Nanobody substitutions against a Rothia DUF3263 domain-containing protein

Target sequence, possibly a single domain of the protein: MSAAQNASAGHDEPQEESAAGREVAADSLTPLERTVIELEKRRFRYQGSKEQTIQKQLGLSPVAYYQQLNSMLDNPRVVAAEPLLMNRLRRHRDALS

Starting nanobody (VHH) sequence: EVKLVESGGGLVQPGGSLRLSCAASGFTFSPDYMGWYRQTPGKQRDLVADISTGGTTYYGDSVKGRFTISRDNTKNTVYLQMNSLKPEDTAVYYCAALKYSPVGILYWGQGTQVTVSS

Predicted structure:
Amino acid sequence: MSAAQNASAGHDEPQEESAAGREVAADSLTPLERTVIELEKRRFRYQGSKEQTIQKQLGLSPVAYYQQLNSMLDNPRVVAAEPLLMNRLRRHRDALS
Amino acid sequence: EVKLVESGGGLVQPGGSLRLSCAASGFTFSPDYMGWYRQTPGKQRDLVADISTGGTTYYGDSVKGRFTISRDNTKNTVYLQMNSLKPEDTAVYYCAALKYSPVGILYWGQGTQVTVSS
């Protein structure tokens, strides 16, 4: 916002929501969790390409990757860091039972 | 209803062998991966082995060379041949199946106990 707020005449109500709270939540993610989130945000043309990228970047089999992802969907810390993505993926998982 | 049913667990002496089987039912198409994971109390499930419909395999480092995964796609059944068993292989072994569409869904069996002890 403007740095000219020294002459406060009662017109300014500084409304500063702490961005640090959201950055702390994102900073609480492990490197593994961050990489999984990045891969889920990325569009892959073919599932085989996603599998190869998972193996290259994480050293995980596809089953191990999805085990990790599914545990993240149930973790409130991870959901707080990426609520839109995690909630969308949870809805897809839960709808299929 | 998807069902995974494990069999073949039990008690065996060190150096012995066991063969696990897991039959999957309720899938319209074969699962994209099937596999085995193991868990000891208080720990996460660890990869033992996974296999795709096309035969691509993954093994946990501690079991490479001792365990062999195989799969019969016509029966949706996965097998784990466990040789040269060690006490550290003692765990509950869970069958897993992965289906990709529309997002990867994992299915788990109820588990079968493997105990390697004198």

The site on the target was mostly helical. In the starting design, the nanobody's CDRs and framework gathered around the target stretch from Ser61 to Gln67, while CDR3 also reached target Gln47, Glu51, His92, Arg93 and Leu96. Residues are numbered sequentially along each chain, not by an antibody scheme.

All structures and effects here were computed predictions, and real binding may differ. Each mutant was made from, and compared with, the best design up to that point, called the template.

1. Tyr33→Arg replaced a CDR1 tyrosine that hydrogen-bonded to target Glu51 and lay against Glu51, Pro62 and Val63. The substitution was predicted to be inconsequential and was not kept. Arg33 formed a salt bridge with Glu51 and still touched Pro62, but not Val63. Elsewhere, binder Tyr58 reached target Gln55, binder Val103 met target Asn70 and Leu73, and binder Asp50 lost its packing against target Ser61. The gains and losses may have cancelled.

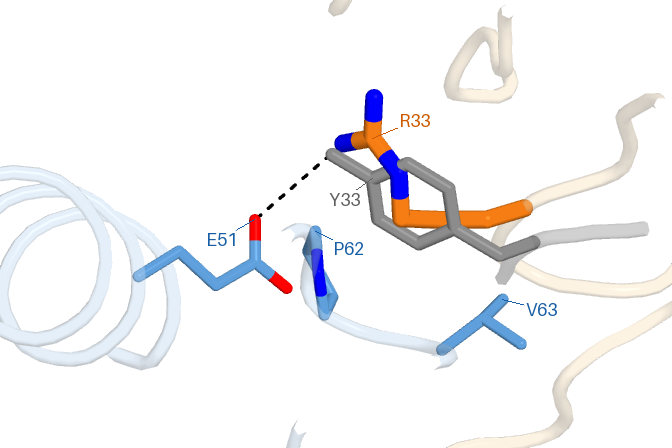
Tyr33→Arg, with the old side chain in gray, the new one in orange, and target Glu51, Pro62 and Val63 in blue. Throughout, dashed lines are the polar contacts of just the one model drawn; the discussion ignores those that don't recur across predictions.

2. Leu98→Asp changed a CDR3 leucine that rested on target Pro62, Val63 and Tyr66. As a result, predicted affinity fell sharply, and Leu98 stayed. The mutant could not be placed reliably on the target. A likely reason was the cost of stripping water from a carboxylate to set it against a largely nonpolar patch.

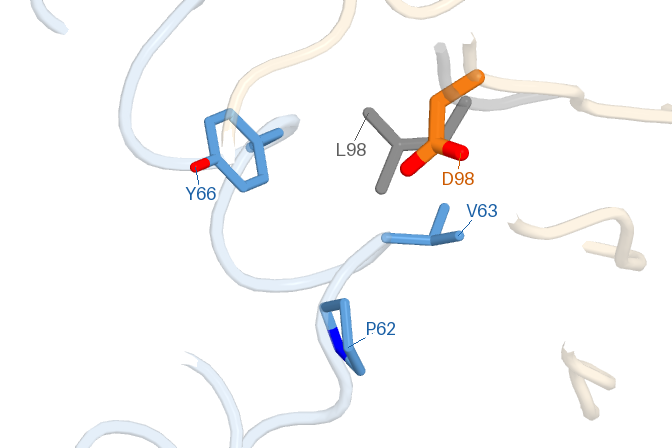
Leu98→Asp, laid onto the template's pose, with target Pro62, Val63 and Tyr66.

3. Ile105→Pro altered a CDR3 residue in contact with target Arg93 and Leu96. With this substitution, the modelled association deteriorated greatly, and the template was unchanged. No dependable binding geometry emerged. Proline restricts the backbone and lacks an amide hydrogen, so it may have distorted the loop as well as removing the isoleucine's packing.

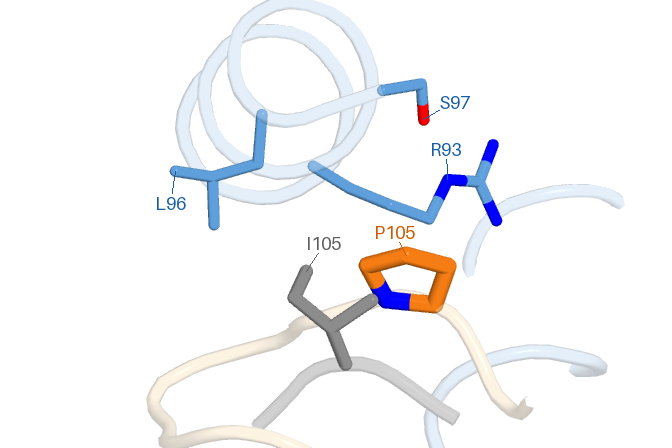
Ile105→Pro with target Arg93, Leu96 and Ser97.

4. Tyr33→His put a smaller ring in place of the CDR1 tyrosine that bonded to target Glu51 and touched Pro62 and Val63. The binder bearing it was predicted to stick about as well as the template, which was retained. His33 preserved the hydrogen bond and the packing against Glu51 and Pro62, while target Ser61 switched its hydrogen bond from binder Asp50 to binder Tyr37. Contact with Val63 seemed dispensable at this position.

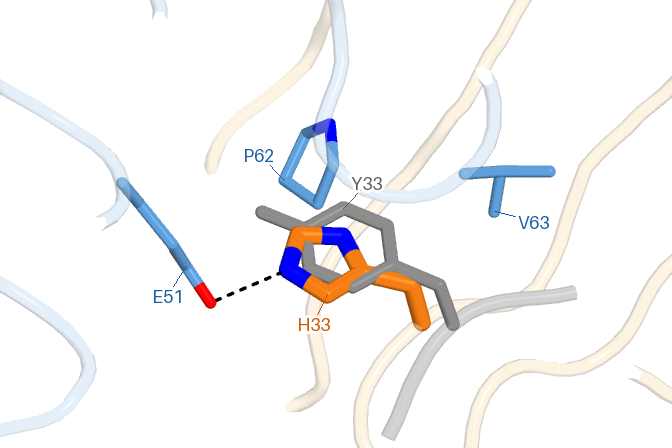
Tyr33→His with target Glu51, Pro62 and Val63.

5. Tyr100→Ser shortened a CDR3 side chain that lay against target Gln47, Glu51 and Tyr66 and hydrogen-bonded to Glu51. The mutant's predicted grip loosened, and it was set aside. Its position on the target was too uncertain for contacts to be read. Lost ring packing may have contributed, although this result alone did not show that a ring was required.

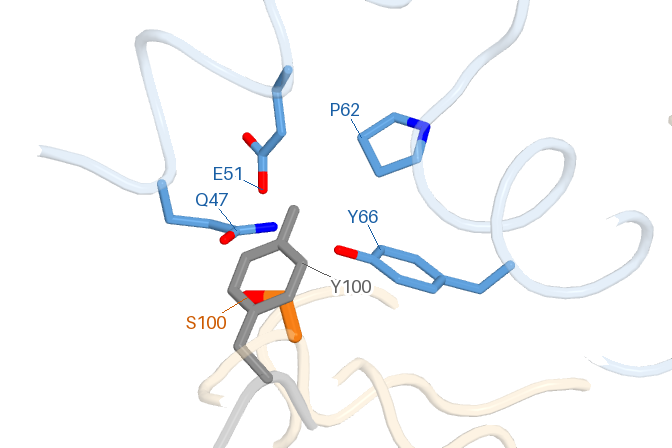
Tyr100→Ser with target Gln47, Glu51, Pro62 and Tyr66.

6. Asp50→Val exchanged a CDR2 aspartate that hydrogen-bonded to target Ser61 and touched Ser61 and Val63. Computed affinity afterwards stood far below that of the template, so Asp50 remained. The prediction gave no trustworthy arrangement of the complex. A valine side chain cannot accept a hydrogen bond, which suggested that this spot beside the target's serine suited a polar group.

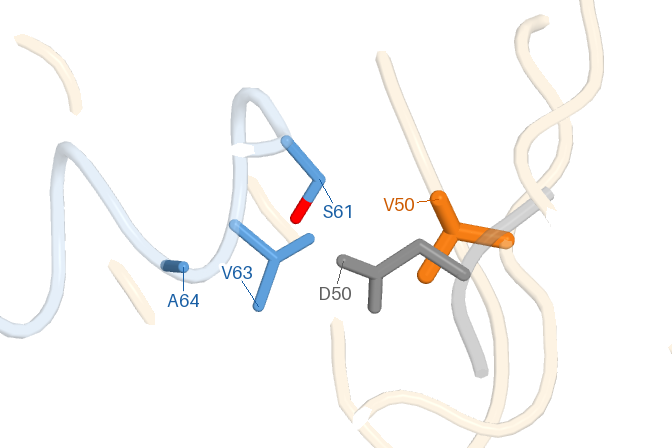
Asp50→Val with target Ser61, Val63 and Ala64.

7. Tyr100→Leu placed an aliphatic side chain where the CDR3 tyrosine had met target Gln47, Glu51 and Tyr66. The substitution was predicted to be detrimental and was dropped. Leu100 still touched Gln47 and Tyr66 but had neither packing nor a hydrogen bond with Glu51. Nonpolar bulk alone apparently did not reproduce the tyrosine's fit in this partly polar corner.

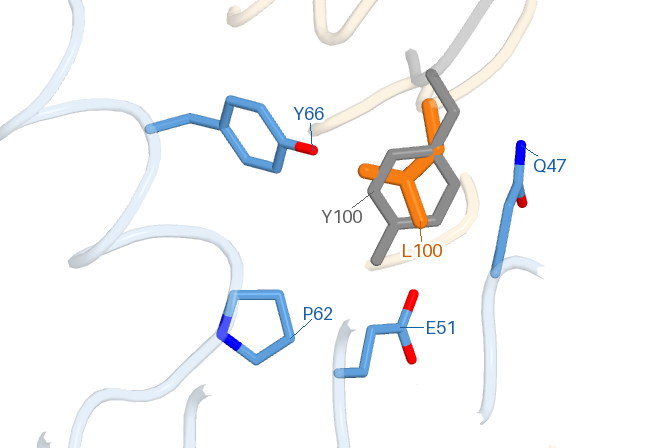
Tyr100→Leu with target Gln47, Glu51, Pro62 and Tyr66.

8. Ala96→Val enlarged a binder residue at the base of CDR3 that only grazed target Val63. Predicted affinity rose greatly as a result, and the mutant became the template. Val96 now packed against Val63, although binder Asp50 no longer packed against target Ser61. The added methyl groups probably filled a gap beside the target's valine, which binder Tyr37 and Leu98 already flanked, and so buried more nonpolar surface.

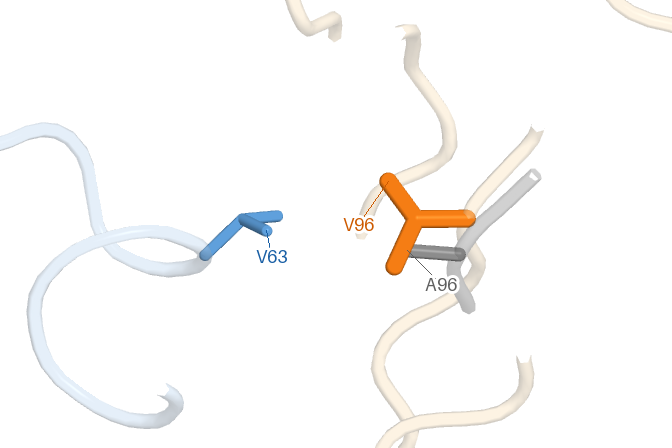
Ala96→Val with target Val63.

9. Ile105→Tyr swapped the CDR3 isoleucine, which in this template touched only target Leu96. With tyrosine there, the modelled association weakened, and Ile105 was kept. Tyr105 reached target Arg93 as well as Leu96, and binder Leu106 met target Tyr66. However, the backbone of binder Gly104 lost its hydrogen bond to target Asn70, and target His92 passed from binder Pro102 to Val103. The large ring may have pushed the loop into a poorer position.

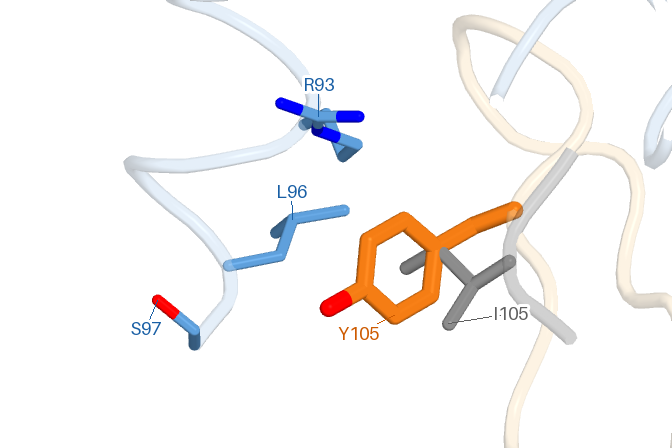
Ile105→Tyr with target Arg93, Leu96 and Ser97.

10. Tyr100→Asn introduced a small amide in place of the CDR3 ring that bonded to target Glu51 and leaned on Gln47 and Tyr66. This binder was expected to stick about as well as the template and was not carried forward. Asn100 merely brushed Gln47 and Glu51, while the backbone of binder Val103 gained a hydrogen bond to target Asn70. That bond may have compensated. The template also now carried Val96, so the comparison with serine and leucine was indirect.

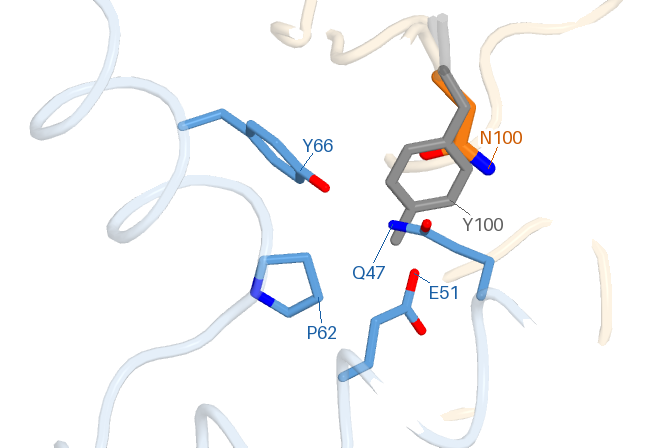
Tyr100→Asn with target Gln47, Glu51, Pro62 and Tyr66.

11. Ser30→Ile changed a CDR1 serine that had no lasting contact with the target. The predicted grip tightened, and this mutant, carrying both Ile30 and Val96, became the template. Ile30 did not engage the target either, but binder Tyr100 gained contact with target Pro62, and the backbone of binder Val103 hydrogen-bonded to target Asn70. An indirect effect on the loops was possible, though no contact at position 30 explained the gain.

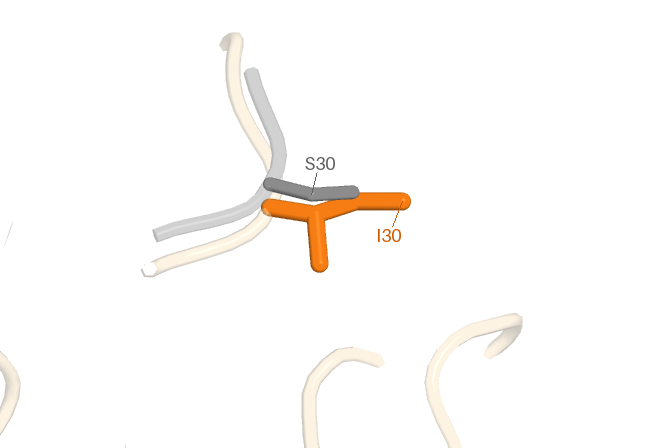
Ser30→Ile, with no target residue near enough to be drawn.

12. Tyr100→Phe removed the hydroxyl from the CDR3 tyrosine, which hydrogen-bonded to target Glu51 and now lay against Gln47, Glu51, Pro62 and Tyr66. Predicted affinity stood roughly level with that of the template, and tyrosine stayed. Phe100 preserved all of that packing without the hydrogen bond, suggesting that the bond added little.

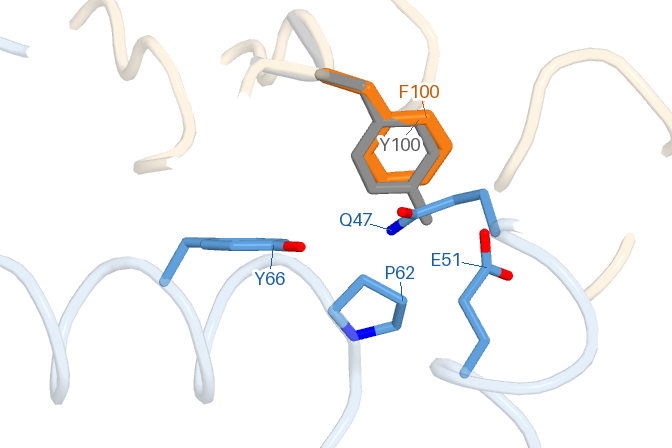
Tyr100→Phe with target Gln47, Glu51, Pro62 and Tyr66.

13. Ile105→Phe set an aromatic ring where the CDR3 isoleucine rested on target Leu96. The computed verdict was unfavorable, and the substitution was discarded. Phe105 made no persistent contact with the target. As with tyrosine, a flat, bulky ring seemed a poor match for this position, however hydrophobic it was.

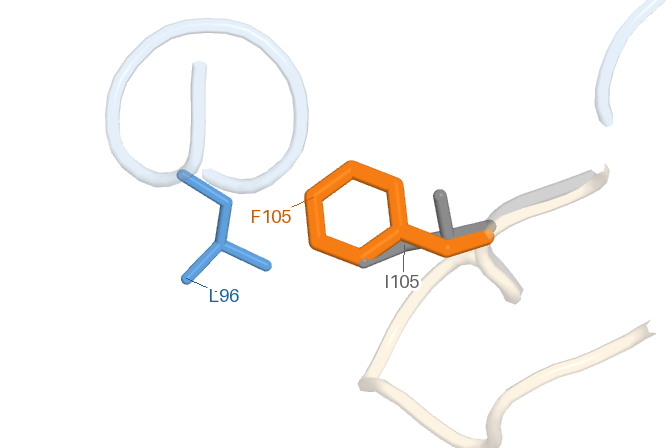
Ile105→Phe with target Leu96.

14. Tyr58→Phe took the hydroxyl off a CDR2 tyrosine lying against target Ser61 and Pro62. Predicted affinity held about steady, and the template was left as it was. Phe58 kept those contacts and also touched Leu60 in the target's loop. The ring probably supplied what this position contributed, with little depending on the hydroxyl.

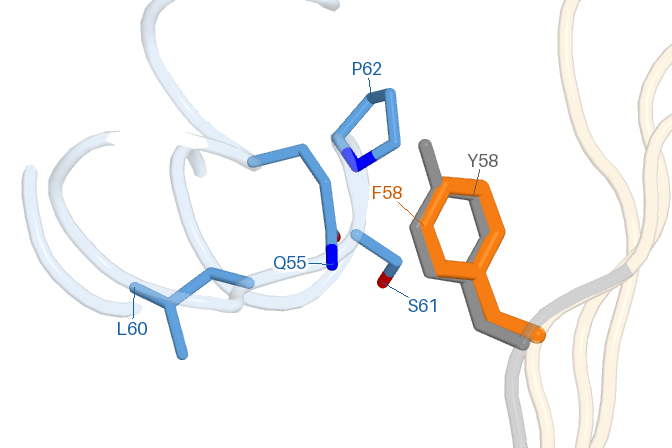
Tyr58→Phe with target Gln55, Leu60, Ser61 and Pro62.

15. Tyr100→Val put a short, branched side chain in place of the CDR3 ring that spanned target Gln47, Glu51, Pro62 and Tyr66. With valine, the modelled association deteriorated severely, and the mutant was dropped. Val100 touched Gln47 and Tyr66 but lost Glu51 and Pro62. Because asparagine had been tolerated with less contact, lost packing was an incomplete explanation. Branching next to the backbone may also have strained the loop.

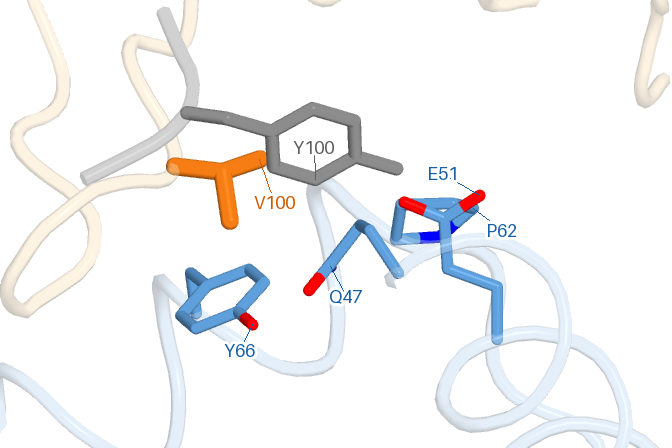
Tyr100→Val with target Gln47, Glu51, Pro62 and Tyr66.

16. Ile105→Val trimmed one carbon from the CDR3 residue that touched target Leu96. The binder bearing it was predicted to stick far less well than the template, so isoleucine remained. Val105 still met Leu96, but binder Tyr100 lost target Pro62, and binder Val103 lost both its backbone bond to target Asn70 and its packing against Leu73. Isoleucine's exact shape may have helped to seat the rest of CDR3.

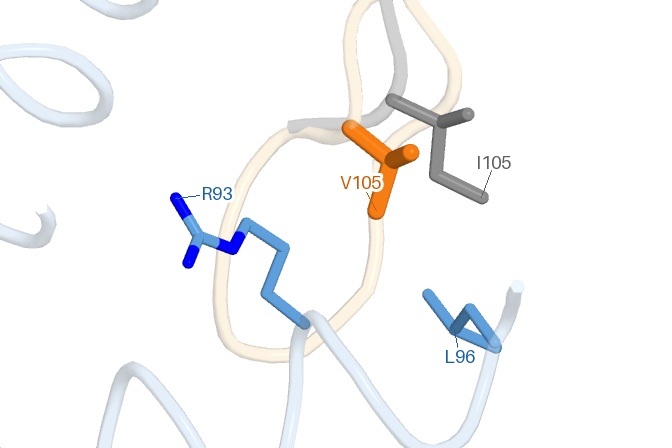
Ile105→Val with target Arg93 and Leu96.

17. Val103→Leu lengthened a CDR3 residue that nestled among target Leu73, Leu89 and Arg93 and bonded through its backbone to Asn70. The predicted grip loosened greatly, and Val103 was retained. Leu103 touched target His92 and Arg93 but gave up Leu73, Leu89 and the Asn70 bond, while binder Leu106 gained target Tyr66. The longer side chain probably could not fit the nonpolar patch while keeping the backbone within bonding distance.

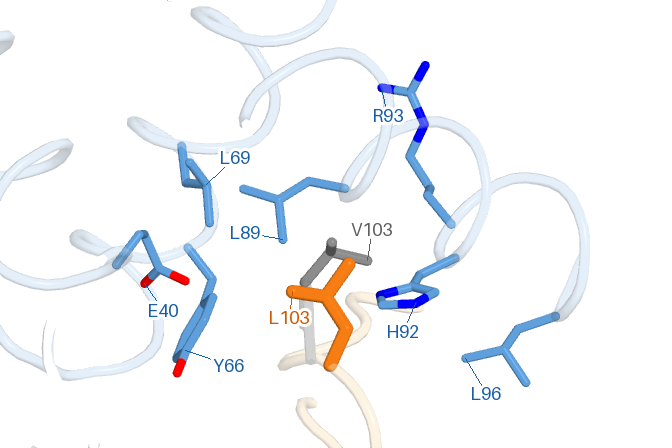
Val103→Leu with target Glu40, Tyr66, Leu69, Leu89, His92, Arg93 and Leu96.

18. Tyr33→Phe removed the hydroxyl from the CDR1 tyrosine that hydrogen-bonded to target Glu51 and touched Pro62 and Val63. Computed affinity afterwards stood about level with that of the template, which kept its tyrosine. Phe33 stayed against Pro62 and Val63 with no bond to Glu51. Together with the arginine and histidine mutants, this suggested that a polar link to Glu51 was optional here. Contact with Pro62 was common to them all.

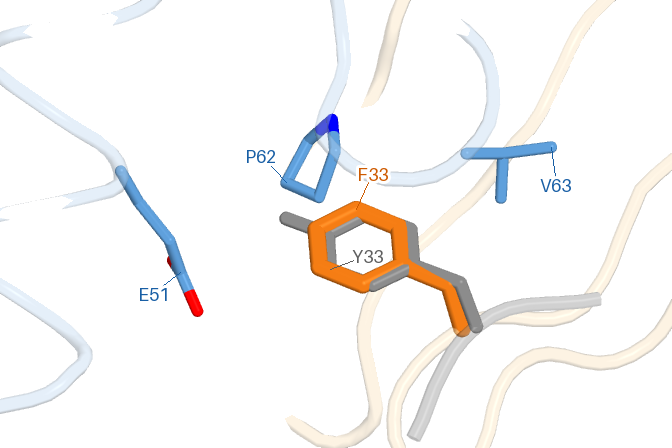
Tyr33→Phe with target Glu51, Pro62 and Val63.

19. Ser101→Glu added a negative charge at a CDR3 position that only skimmed target Tyr66 and Leu96. The substitution was predicted to be detrimental and was not adopted. Glu101 made only glancing contact with Leu96. Binder Tyr37 gained a hydrogen bond to target Gln67, and binder Pro102 met Leu96, but binder Val103 traded target Asn70 and Leu73 for His92. That shift resembled the one seen with Val103→Leu and may have outweighed the new contacts.

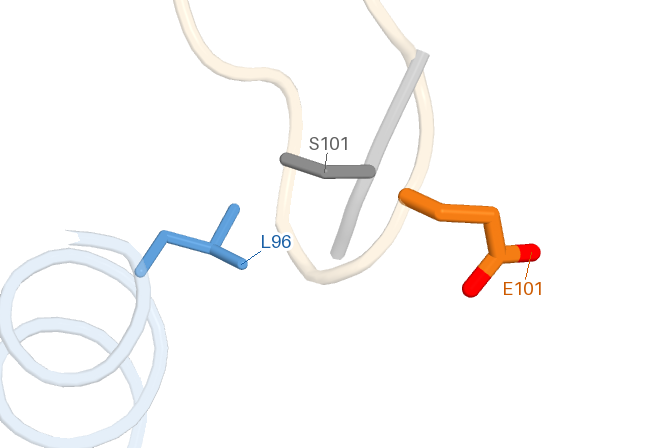
Ser101→Glu with target Leu96.

The best design carried Ser30→Ile and Ala96→Val. It was predicted to bind far better than the starting nanobody, and its interface was modelled with confidence.

Final sequence: EVKLVESGGGLVQPGGSLRLSCAASGFTFIPDYMGWYRQTPGKQRDLVADISTGGTTYYGDSVKGRFTISRDNTKNTVYLQMNSLKPEDTAVYYCVALKYSPVGILYWGQGTQVTVSS

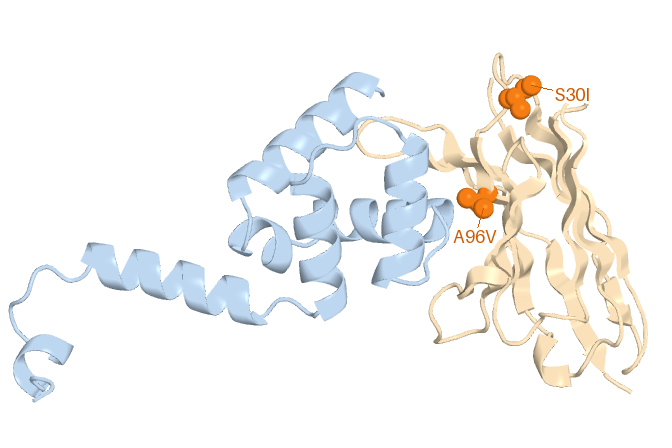
The whole final complex, with the target in pale blue, the binder in pale orange, and the substituted side chains, Ile30 and Val96, as orange spheres.

Overall, the predictions favored close nonpolar packing around target Pro62, Val63 and Tyr66, supplied by binder Val96 and Leu98, with polar Asp50 beside target Ser61. Aspartate at binder position 98 and valine at 50 were strongly disfavored. Binder Tyr37, Leu106 and Trp108 lined target Gln67 but were never varied. Isoleucine was preferred to serine at binder position 30, away from the interface, for reasons that remained unclear.

The predictions also favored a precise fit along CDR3: binder Val103 against target Leu73, Leu89 and Arg93, backbone hydrogen bonds from binder Val103 and Gly104 to target Asn70, and binder Ile105 against target Leu96. The substitutions to avoid in this loop were leucine at 103, glutamate at 101, and proline, valine or an aromatic ring at 105.

There was more predicted freedom near target Glu51, where a hydrogen bond appeared optional. Binder position 33 accepted tyrosine, phenylalanine, histidine or arginine, and position 58, beside target Pro62, accepted tyrosine or phenylalanine. Binder position 100 was more selective, tolerating either of those rings or asparagine, but disfavoring serine, leucine and especially valine.